# Reading an antibody interface with a DUF3795 domain-containing protein

The starting design is an antibody Fv whose heavy and light chains both rest against a largely helical surface of the target, a DUF3795 domain-containing protein.

Target sequence: MARSRPNPGRQSLIRNSSSSPKTFSQRRFMEEEIISVCGLLCSSCDIMEATTKKEVAQRIVDWFRKEQDQEVNIEDIKCDGCRGDRTMHWSPDCWILKCCVDDRGLDYCNECADFPCQKLIDWSKESKGYAHALERLKELKRNPS

Starting design: VH: QVQLQESGPGLVKPSETLSLTCTVSGFPVSRYDNHWVRQAPGKGLEWLGVIDWFGLKFYNTPFTSRLTISVDTSKNQFSLKLSSVTAADTAVYYCAREDYDPLDHWGQGTLVTVSS VL: EIVLTQSPDFQSVTPKEKVTITCRASQSINSNLHWYQQKPDQSPKLLIKHASKLESGIPSRFSGSGSGTDFTLTINSLEAEDAATYYCQQSNIYPSTFGQGTKLEIK

The two are predicted to dock like this:
Amino acid sequence: MARSRPNPGRQSLIRNSSSSPKTFSQRRFMEEEIISVCGLLCSSCDIMEATTKKEVAQRIVDWFRKEQDQEVNIEDIKCDGCRGDRTMHWSPDCWILKCCVDDRGLDYCNECADFPCQKLIDWSKESKGYAHALERLKELKRNPS
Amino acid sequence: QVQLQESGPGLVKPSETLSLTCTVSGFPVSRYDNHWVRQAPGKGLEWLGVIDWFGLKFYNTPFTSRLTISVDTSKNQFSLKLSSVTAADTAVYYCAREDYDPLDHWGQGTLVTVSS
Amino acid sequence: EIVLTQSPDFQSVTPKEKVTITCRASQSINSNLHWYQQKPDQSPKLLIKHASKLESGIPSRFSGSGSGTDFTLTINSLEAEDAATYYCQQSNIYPSTFGQGTKLEIK
Repeated sequence: MARSRPNPGRQSLIRNSSSSPKTFSQRRFMEEEIISVCGLLCSSCDIMEATTKKEVAQRIVDWFRKEQDQEVNIEDIKCDGCRGDRTMHWSPDCWILKCCVDDRGLDYCNECADFPCQKLIDWSKESKGYAHALERLKELKRNPS
Repeated sequence: QVQLQESGPGLVKPSETLSLTCTVSGFPVSRYDNHWVRQAPGKGLEWLGVIDWFGLKFYNTPFTSRLTISVDTSKNQFSLKLSSVTAADTAVYYCAREDYDPLDHWGQGTLVTVSS
Repeated sequence: EIVLTQSPDFQSVTPKEKVTITCRASQSINSNLHWYQQKPDQSPKLLIKHASKLESGIPSRFSGSGSGTDFTLTINSLEAEDAATYYCQQSNIYPSTFGQGTKLEIK
């Protein structure tokens, strides 16, 4: 079993290191609203952006070293989304991914009869990014269009 | 340029609903996360809740049953309603804008007194 | 909930001296800690964001450091207008929380 990698707890890990926030216009040229199985907004995820932009990947490496006291391999900073190539996933052993996609054959956790399950609720309390993810799935269930 | 301004009644009777509006200018209310924070006289800051730039809402635990935060994009405003107030809800109420986590701009604050 | 504990609660200081205020989090918040200054009868003002980044327009005598659980605000060569109450705030998880405040007075 591969050692689990830190899950991105925030939609944009490196956005907060800038003295001037980038406009959403740079992300709009690549923007397609992509929501993960757990409700994270992949289209705003720095890990997904880093898959094709080495400078973004390097800033994430620097962040892990500086803020987490962790060395990560820049070649591992990639993500093709929960429904893409699993070898191109930041957290291929993610328990939510395995439950939602592999075990239940669902596209999103809010399609599950048990949604929101207690494991997902507990997970959502670990960071505000996970809280946004869960609340996004709840909102989509209430307003499916 | 960026400004936030709280408005609403300064006196509210116990058991009633405290209702405040934050009017913002210099930015679209729908493009930022917008927070409510309060400060009881002589006390520290207490975070109440946020409406994020996607419209999602999060409230501090003691307030989940009494607090509603809402937005009116046509008026560039967001609002707070706190029901069933008591004297413990007497405080200066601030609205504040979040730009990638810190609260970078705050309103002047408005004192709300809960008294019979 | 993450509790932020500031130290000291109160400090009387002389102009031109170096002042250090600490903020300790009950669990790791990475660098998601921000410092605010509040003068009497005024709203809080952002000083330091993300533990160590100086907000635009804030004098360079203010600096921040730390990550994880232990954070420090430093005022290098205190000025009279720095008399205020200082708060730390974590934005790592909801609910967002503030420290209890540190009041600085000028001797």

Heavy- and light-chain residues carry the prefixes H: and L:, target residues have none, and numbering is sequential along each chain. All structures and effects on binding come from computational prediction, not measurement.

In CDR-H2, H:D52 hydrogen-bonds to H132, while H:L56 and H:F58 cover the helical stretch from A131 to E139. In CDR-H3, H:E98 and H:D101 form salt bridges with K128, and H:D101 also pairs with R10. The light chain adds hydrogen bonds to E67, Q68, K128 and H132. Each step makes one substitution in the current lead, the best design so far, and is judged against it.

## Step 1

Q: What does W to H at position H:53, in CDR-H2, do?

A: The variant is predicted to bind more weakly and is set aside. H:W53 has no steady target partner here, and the histidine variant cannot be placed reliably, so the contacts do not explain the loss.

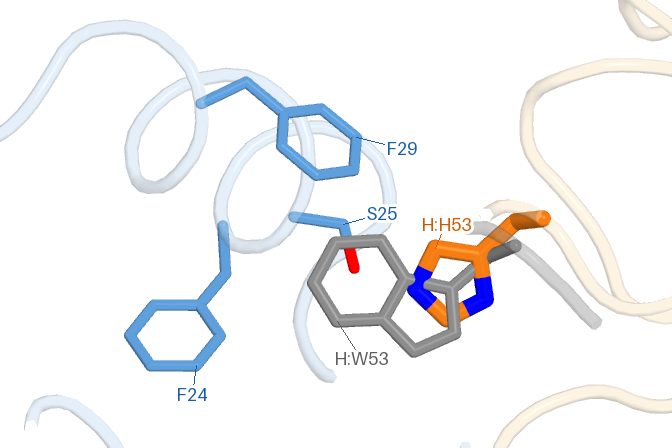
W to H at position H:53, with the old side chain in gray, the new one in orange and target residues F24, S25 and F29 in blue. Only one of the repeated predictions is pictured each time, with dashes for its possible hydrogen bonds; the text goes by what most predictions agree on, which may be fewer bonds.

## Step 2

Q: How does N to R at position L:30, in CDR-L1, fare?

A: It is predicted to be harmless but no improvement, so the current lead stays. The asparagine's hydrogen bond to Q68 gives way to glancing contact with Q68 and S127. Elsewhere H:R31 comes to rest against F29, which may offset that loss.

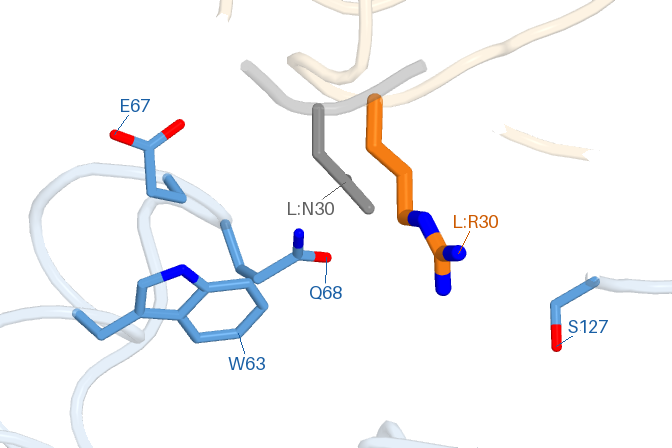
N to R at position L:30, with target residues W63, E67, Q68 and S127.

## Step 3

Q: What follows from F to W at position H:58, in CDR-H2?

A: It is predicted to be severely damaging, and phenylalanine stays. H:F58 lies against A131, H132 and E135, whereas the tryptophan variant has no dependable placement. The larger ring may not fit against this helix.

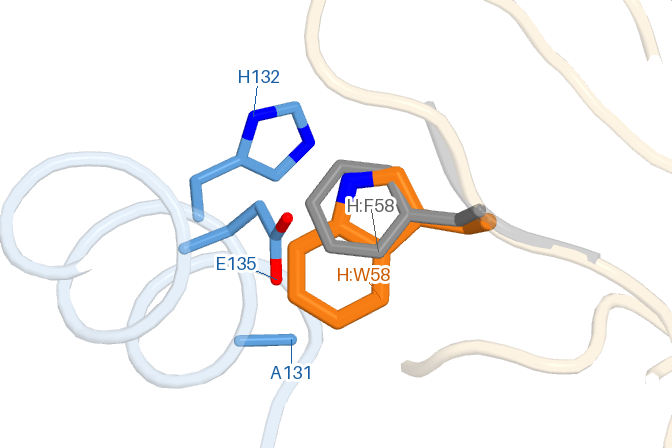
F to W at position H:58, with the variant overlaid on the earlier design's pose beside target residues A131, H132 and E135.

## Step 4

Q: How does Y to D at position H:100, in CDR-H3, affect the design?

A: The variant is predicted to bind more tightly and becomes the current lead. Tyrosine leans on R15 and P21; aspartate, in a shifted pose, only brushes R15, N16, S17 and S19. An acid may suit this arginine-bearing stretch of the target, though such light contacts do not establish the cause.

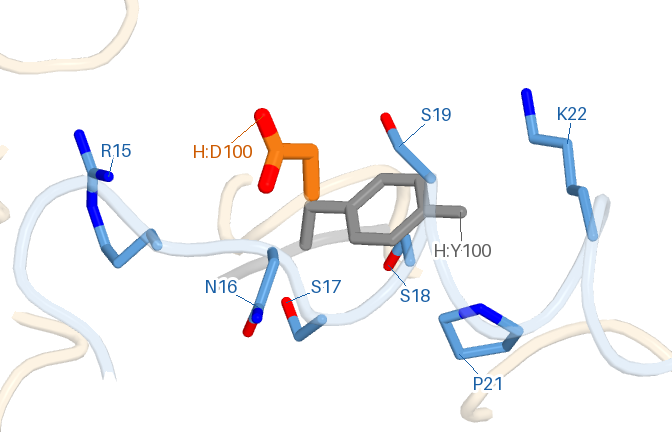
Y to D at position H:100, with target residues including R15, N16, S17, S19 and P21.

## Step 5

Q: With H:D100 in place, what does W to H at position H:53 do?

A: It ranks worse and is dropped. H:W53 now nestles against P21 and L41, but histidine merely grazes F24. As the pose shifts, H:F54 trades R136 for L41 and H:D52 loses its packing against H132. The smaller, more polar ring probably covers this nonpolar patch poorly.

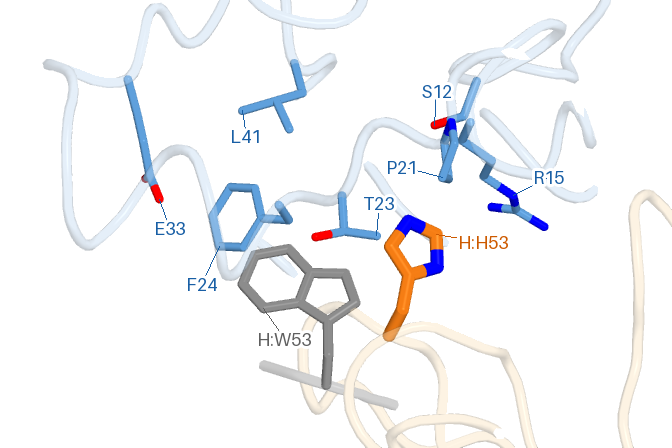
W to H at position H:53, with target residues including P21, T23, F24 and L41.

## Step 6

Q: What is the effect of R to F at position H:31, in CDR-H1?

A: It is predicted to diminish binding sharply, leaving the current lead unchanged. Arginine only skims P21 and K22, and with phenylalanine the complex cannot be modelled with confidence. A bulky nonpolar ring may be unwelcome, but the faint original contacts do not account for so large a drop.

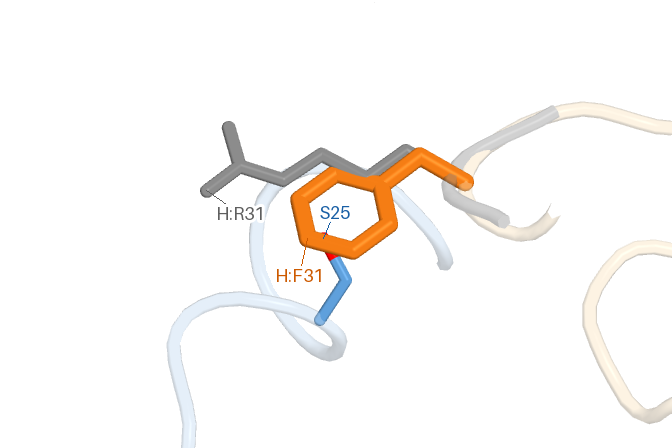
R to F at position H:31, with the variant overlaid on the earlier design's pose beside target residue S25.

## Step 7

Q: Where does N to E at position L:92, in CDR-L3, rank?

A: It ranks about level with the current lead and is not kept. Both residues hydrogen-bond to K128 backbone to backbone, a link that needs no particular side chain. The pose shifts and L:S91 gains a backbone hydrogen bond to K128, without evident benefit.

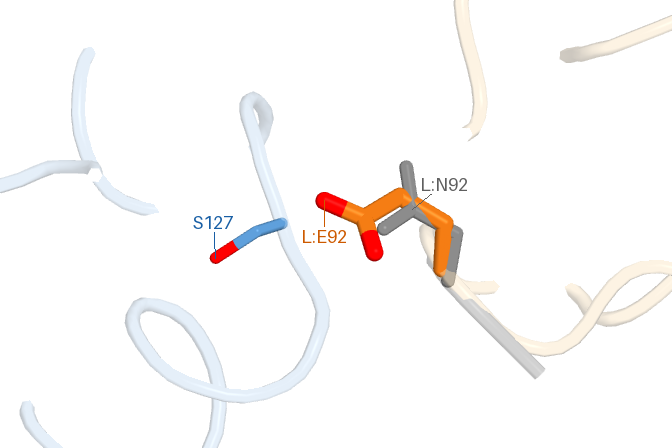
N to E at position L:92, with target residue S127.

## Step 8

Q: What happens with I to Y at position L:93, also in CDR-L3?

A: The substitution is predicted to be harmful, so isoleucine remains. Isoleucine contacts S127, and tyrosine reaches E126 as well. The pose shifts and L:S91 gains its bond to K128, as in step 7, but this time L:N92 loses its backbone bond to K128. That loss may outweigh the extra packing.

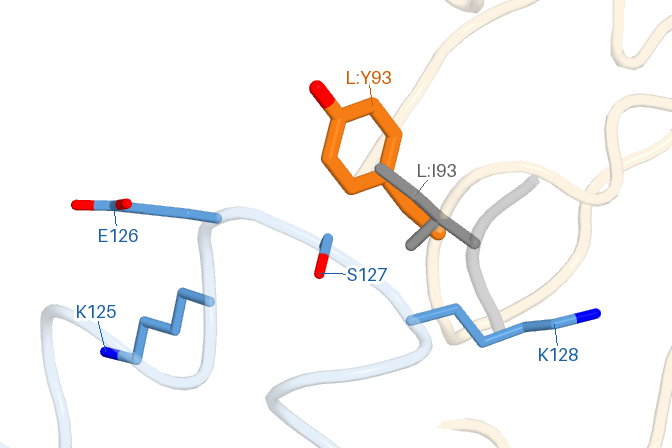
I to Y at position L:93, with target residues K125, E126, S127 and K128.

## Step 9

Q: How does the design respond to E to L at position H:98, in CDR-H3?

A: It ranks far worse, and glutamate is retained. H:E98 forms a salt bridge with K128, which uncharged leucine cannot do, and no reliable pose emerges for the variant. This charge pair appears to anchor the interface.

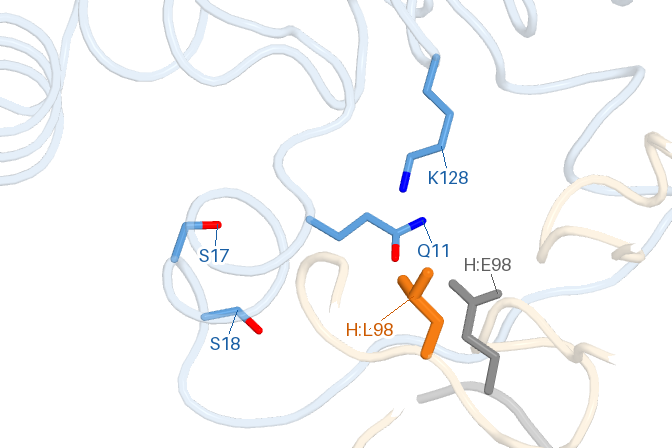
E to L at position H:98, with target residues Q11, S17, S18 and K128.

## Step 10

Q: What does F to R at position H:58 do?

A: Weaker binding is predicted, and the variant is set aside. The binder sits differently, and the ring's packing against A131, H132 and E135 dwindles to a light touch of arginine on H132. Together with step 3, this suggests that the helix favors a compact, nonpolar ring.

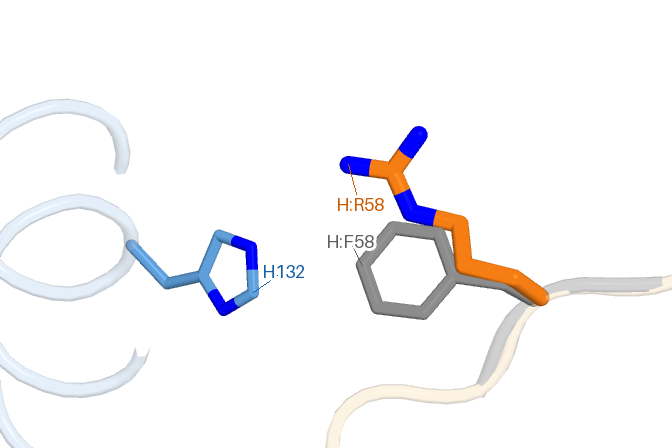
F to R at position H:58, with the old binder overlaid on the new pose beside target residue H132.

## Step 11

Q: How does N to K at position L:92 compare with the current lead?

A: It is predicted to be tolerated, with no gain to carry forward. The backbone bond to K128 survives a shift in pose. Neutral, acidic and basic residues all rank alike here, which suggests that the main chain does the work.

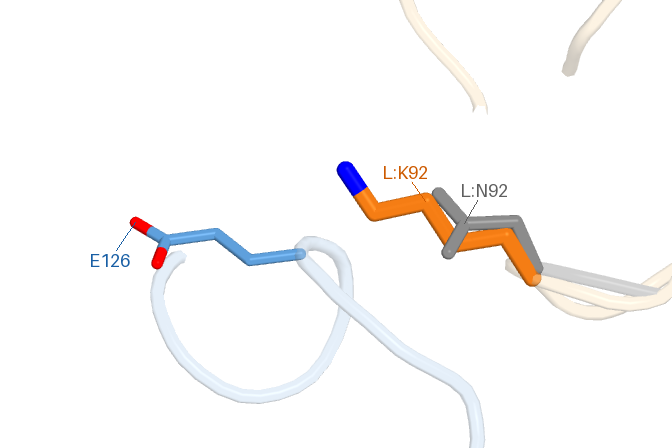
N to K at position L:92, with the old binder overlaid on the new pose beside target residue E126.

## Step 12

Q: What comes of F to E at position H:54, in CDR-H2?

A: It is predicted to boost binding and joins H:D100 in the current lead. Phenylalanine lies against the charged R136 and E139, whereas glutamate forms a salt bridge with R136, probably a better chemical match. The pose also shifts: H:R31 gains a backbone hydrogen bond to S20, H:W53 meets S19 and S20, and H:L56 leaves H132.

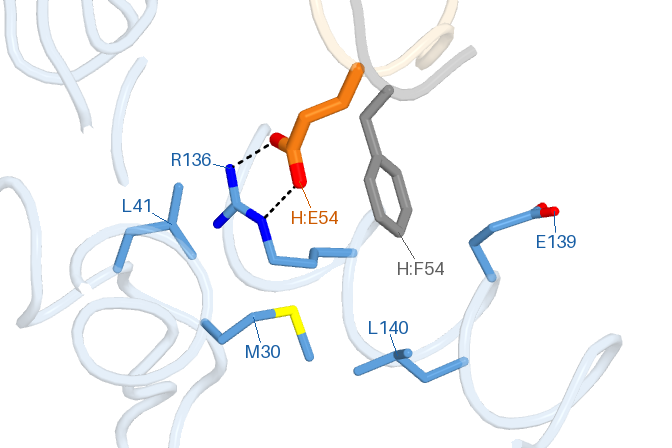
F to E at position H:54, with target residues including L41, R136 and E139.

## Step 13

Q: How does R to S at position H:31 fare?

A: It is predicted to be advantageous, and the variant becomes the current lead. The backbone bond to S20 gives way to slight contact with R15. In the shifted pose, H:Y32 parts from K22, and H:W53 from S19 and S20. These losses do not explain the gain, although a small polar residue may let the loop settle better than arginine or phenylalanine does.

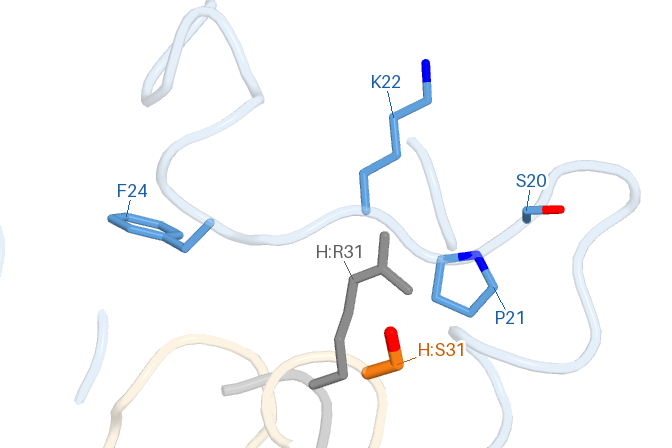
R to S at position H:31, with target residues S20, P21, K22 and F24.

## Step 14

Q: With H:S31 and H:E54 also present, what does W to H at position H:53 do?

A: The variant is predicted to bind more weakly, so tryptophan stays. H:W53 now spans I14, T23 and L41, while histidine rests against K22 in a shifted pose. Histidine falls short in each background tried, suggesting that the broad indole surface matters even as its partners change.

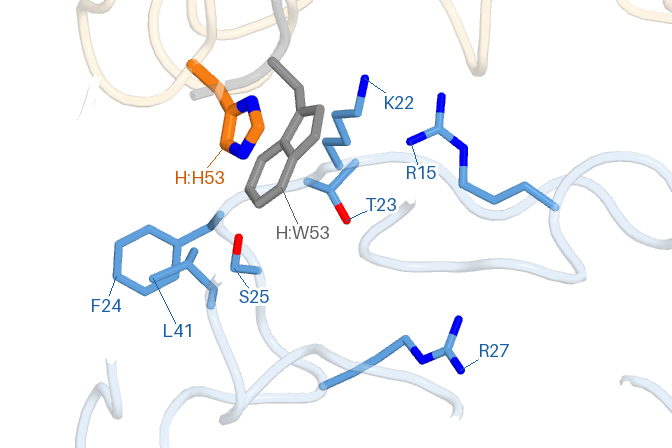
W to H at position H:53, with target residues including K22, T23, F24 and L41.

## Step 15

Q: What is the effect of E to D at position H:54?

A: It ranks far worse and is not adopted. Aspartate keeps the salt bridge with R136 but loses glutamate's contact with F24 and, as the pose shifts, lies close to the negatively charged E33. Shorter reach and charge repulsion plausibly outweigh a new contact between L:Y94 and A131.

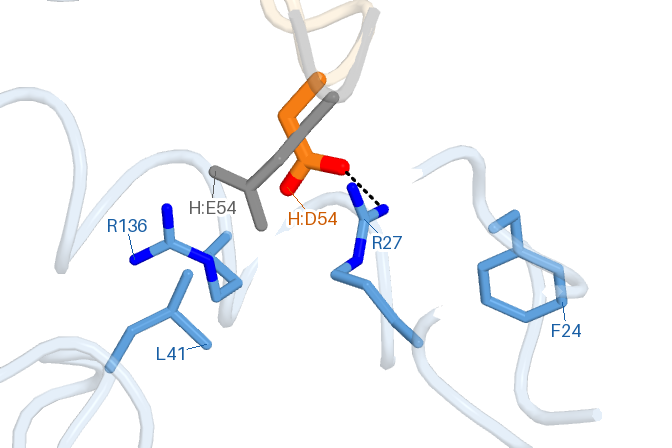
E to D at position H:54, with target residues F24, R27, L41 and R136.

## What the target wants from a binder

The best design is that of step 13, combining Y to D at position H:100, F to E at position H:54 and R to S at position H:31. It ranks far better than the start, and its interface is predicted with confidence.

Final design: VH: QVQLQESGPGLVKPSETLSLTCTVSGFPVSSYDNHWVRQAPGKGLEWLGVIDWEGLKFYNTPFTSRLTISVDTSKNQFSLKLSSVTAADTAVYYCAREDDDPLDHWGQGTLVTVSS VL: EIVLTQSPDFQSVTPKEKVTITCRASQSINSNLHWYQQKPDQSPKLLIKHASKLESGIPSRFSGSGSGTDFTLTINSLEAEDAATYYCQQSNIYPSTFGQGTKLEIK

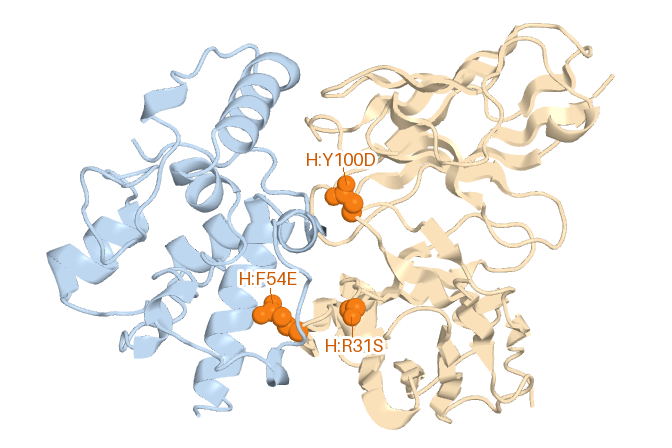
The whole final complex, with the target in pale blue, the binder in pale orange and the side chains that differ from the start as orange spheres.

The predictions favor acids facing the target's basic residues. In the final model, H:E98 and H:D101 pair with K128, H:D100 with R10, and H:E54 with R136. They also favor particular aromatic rings, with H:W53 against I14, T23 and L41 and H:F58 against A131, H132 and E135, and a small polar residue at H:31.

Hydrogen bonds complete the modelled interface, including those from H:D52 and L:Y94 to H132, L:S31 to E67, and the L:N92 backbone to K128. Position L:92 accepts either charge, and L:30 tolerates arginine.

The predictions argue against replacing the acid at H:98 with leucine, shortening the one at H:54, or putting histidine at H:53. They likewise disfavor tryptophan or arginine at H:58, phenylalanine at H:31 and tyrosine at L:93.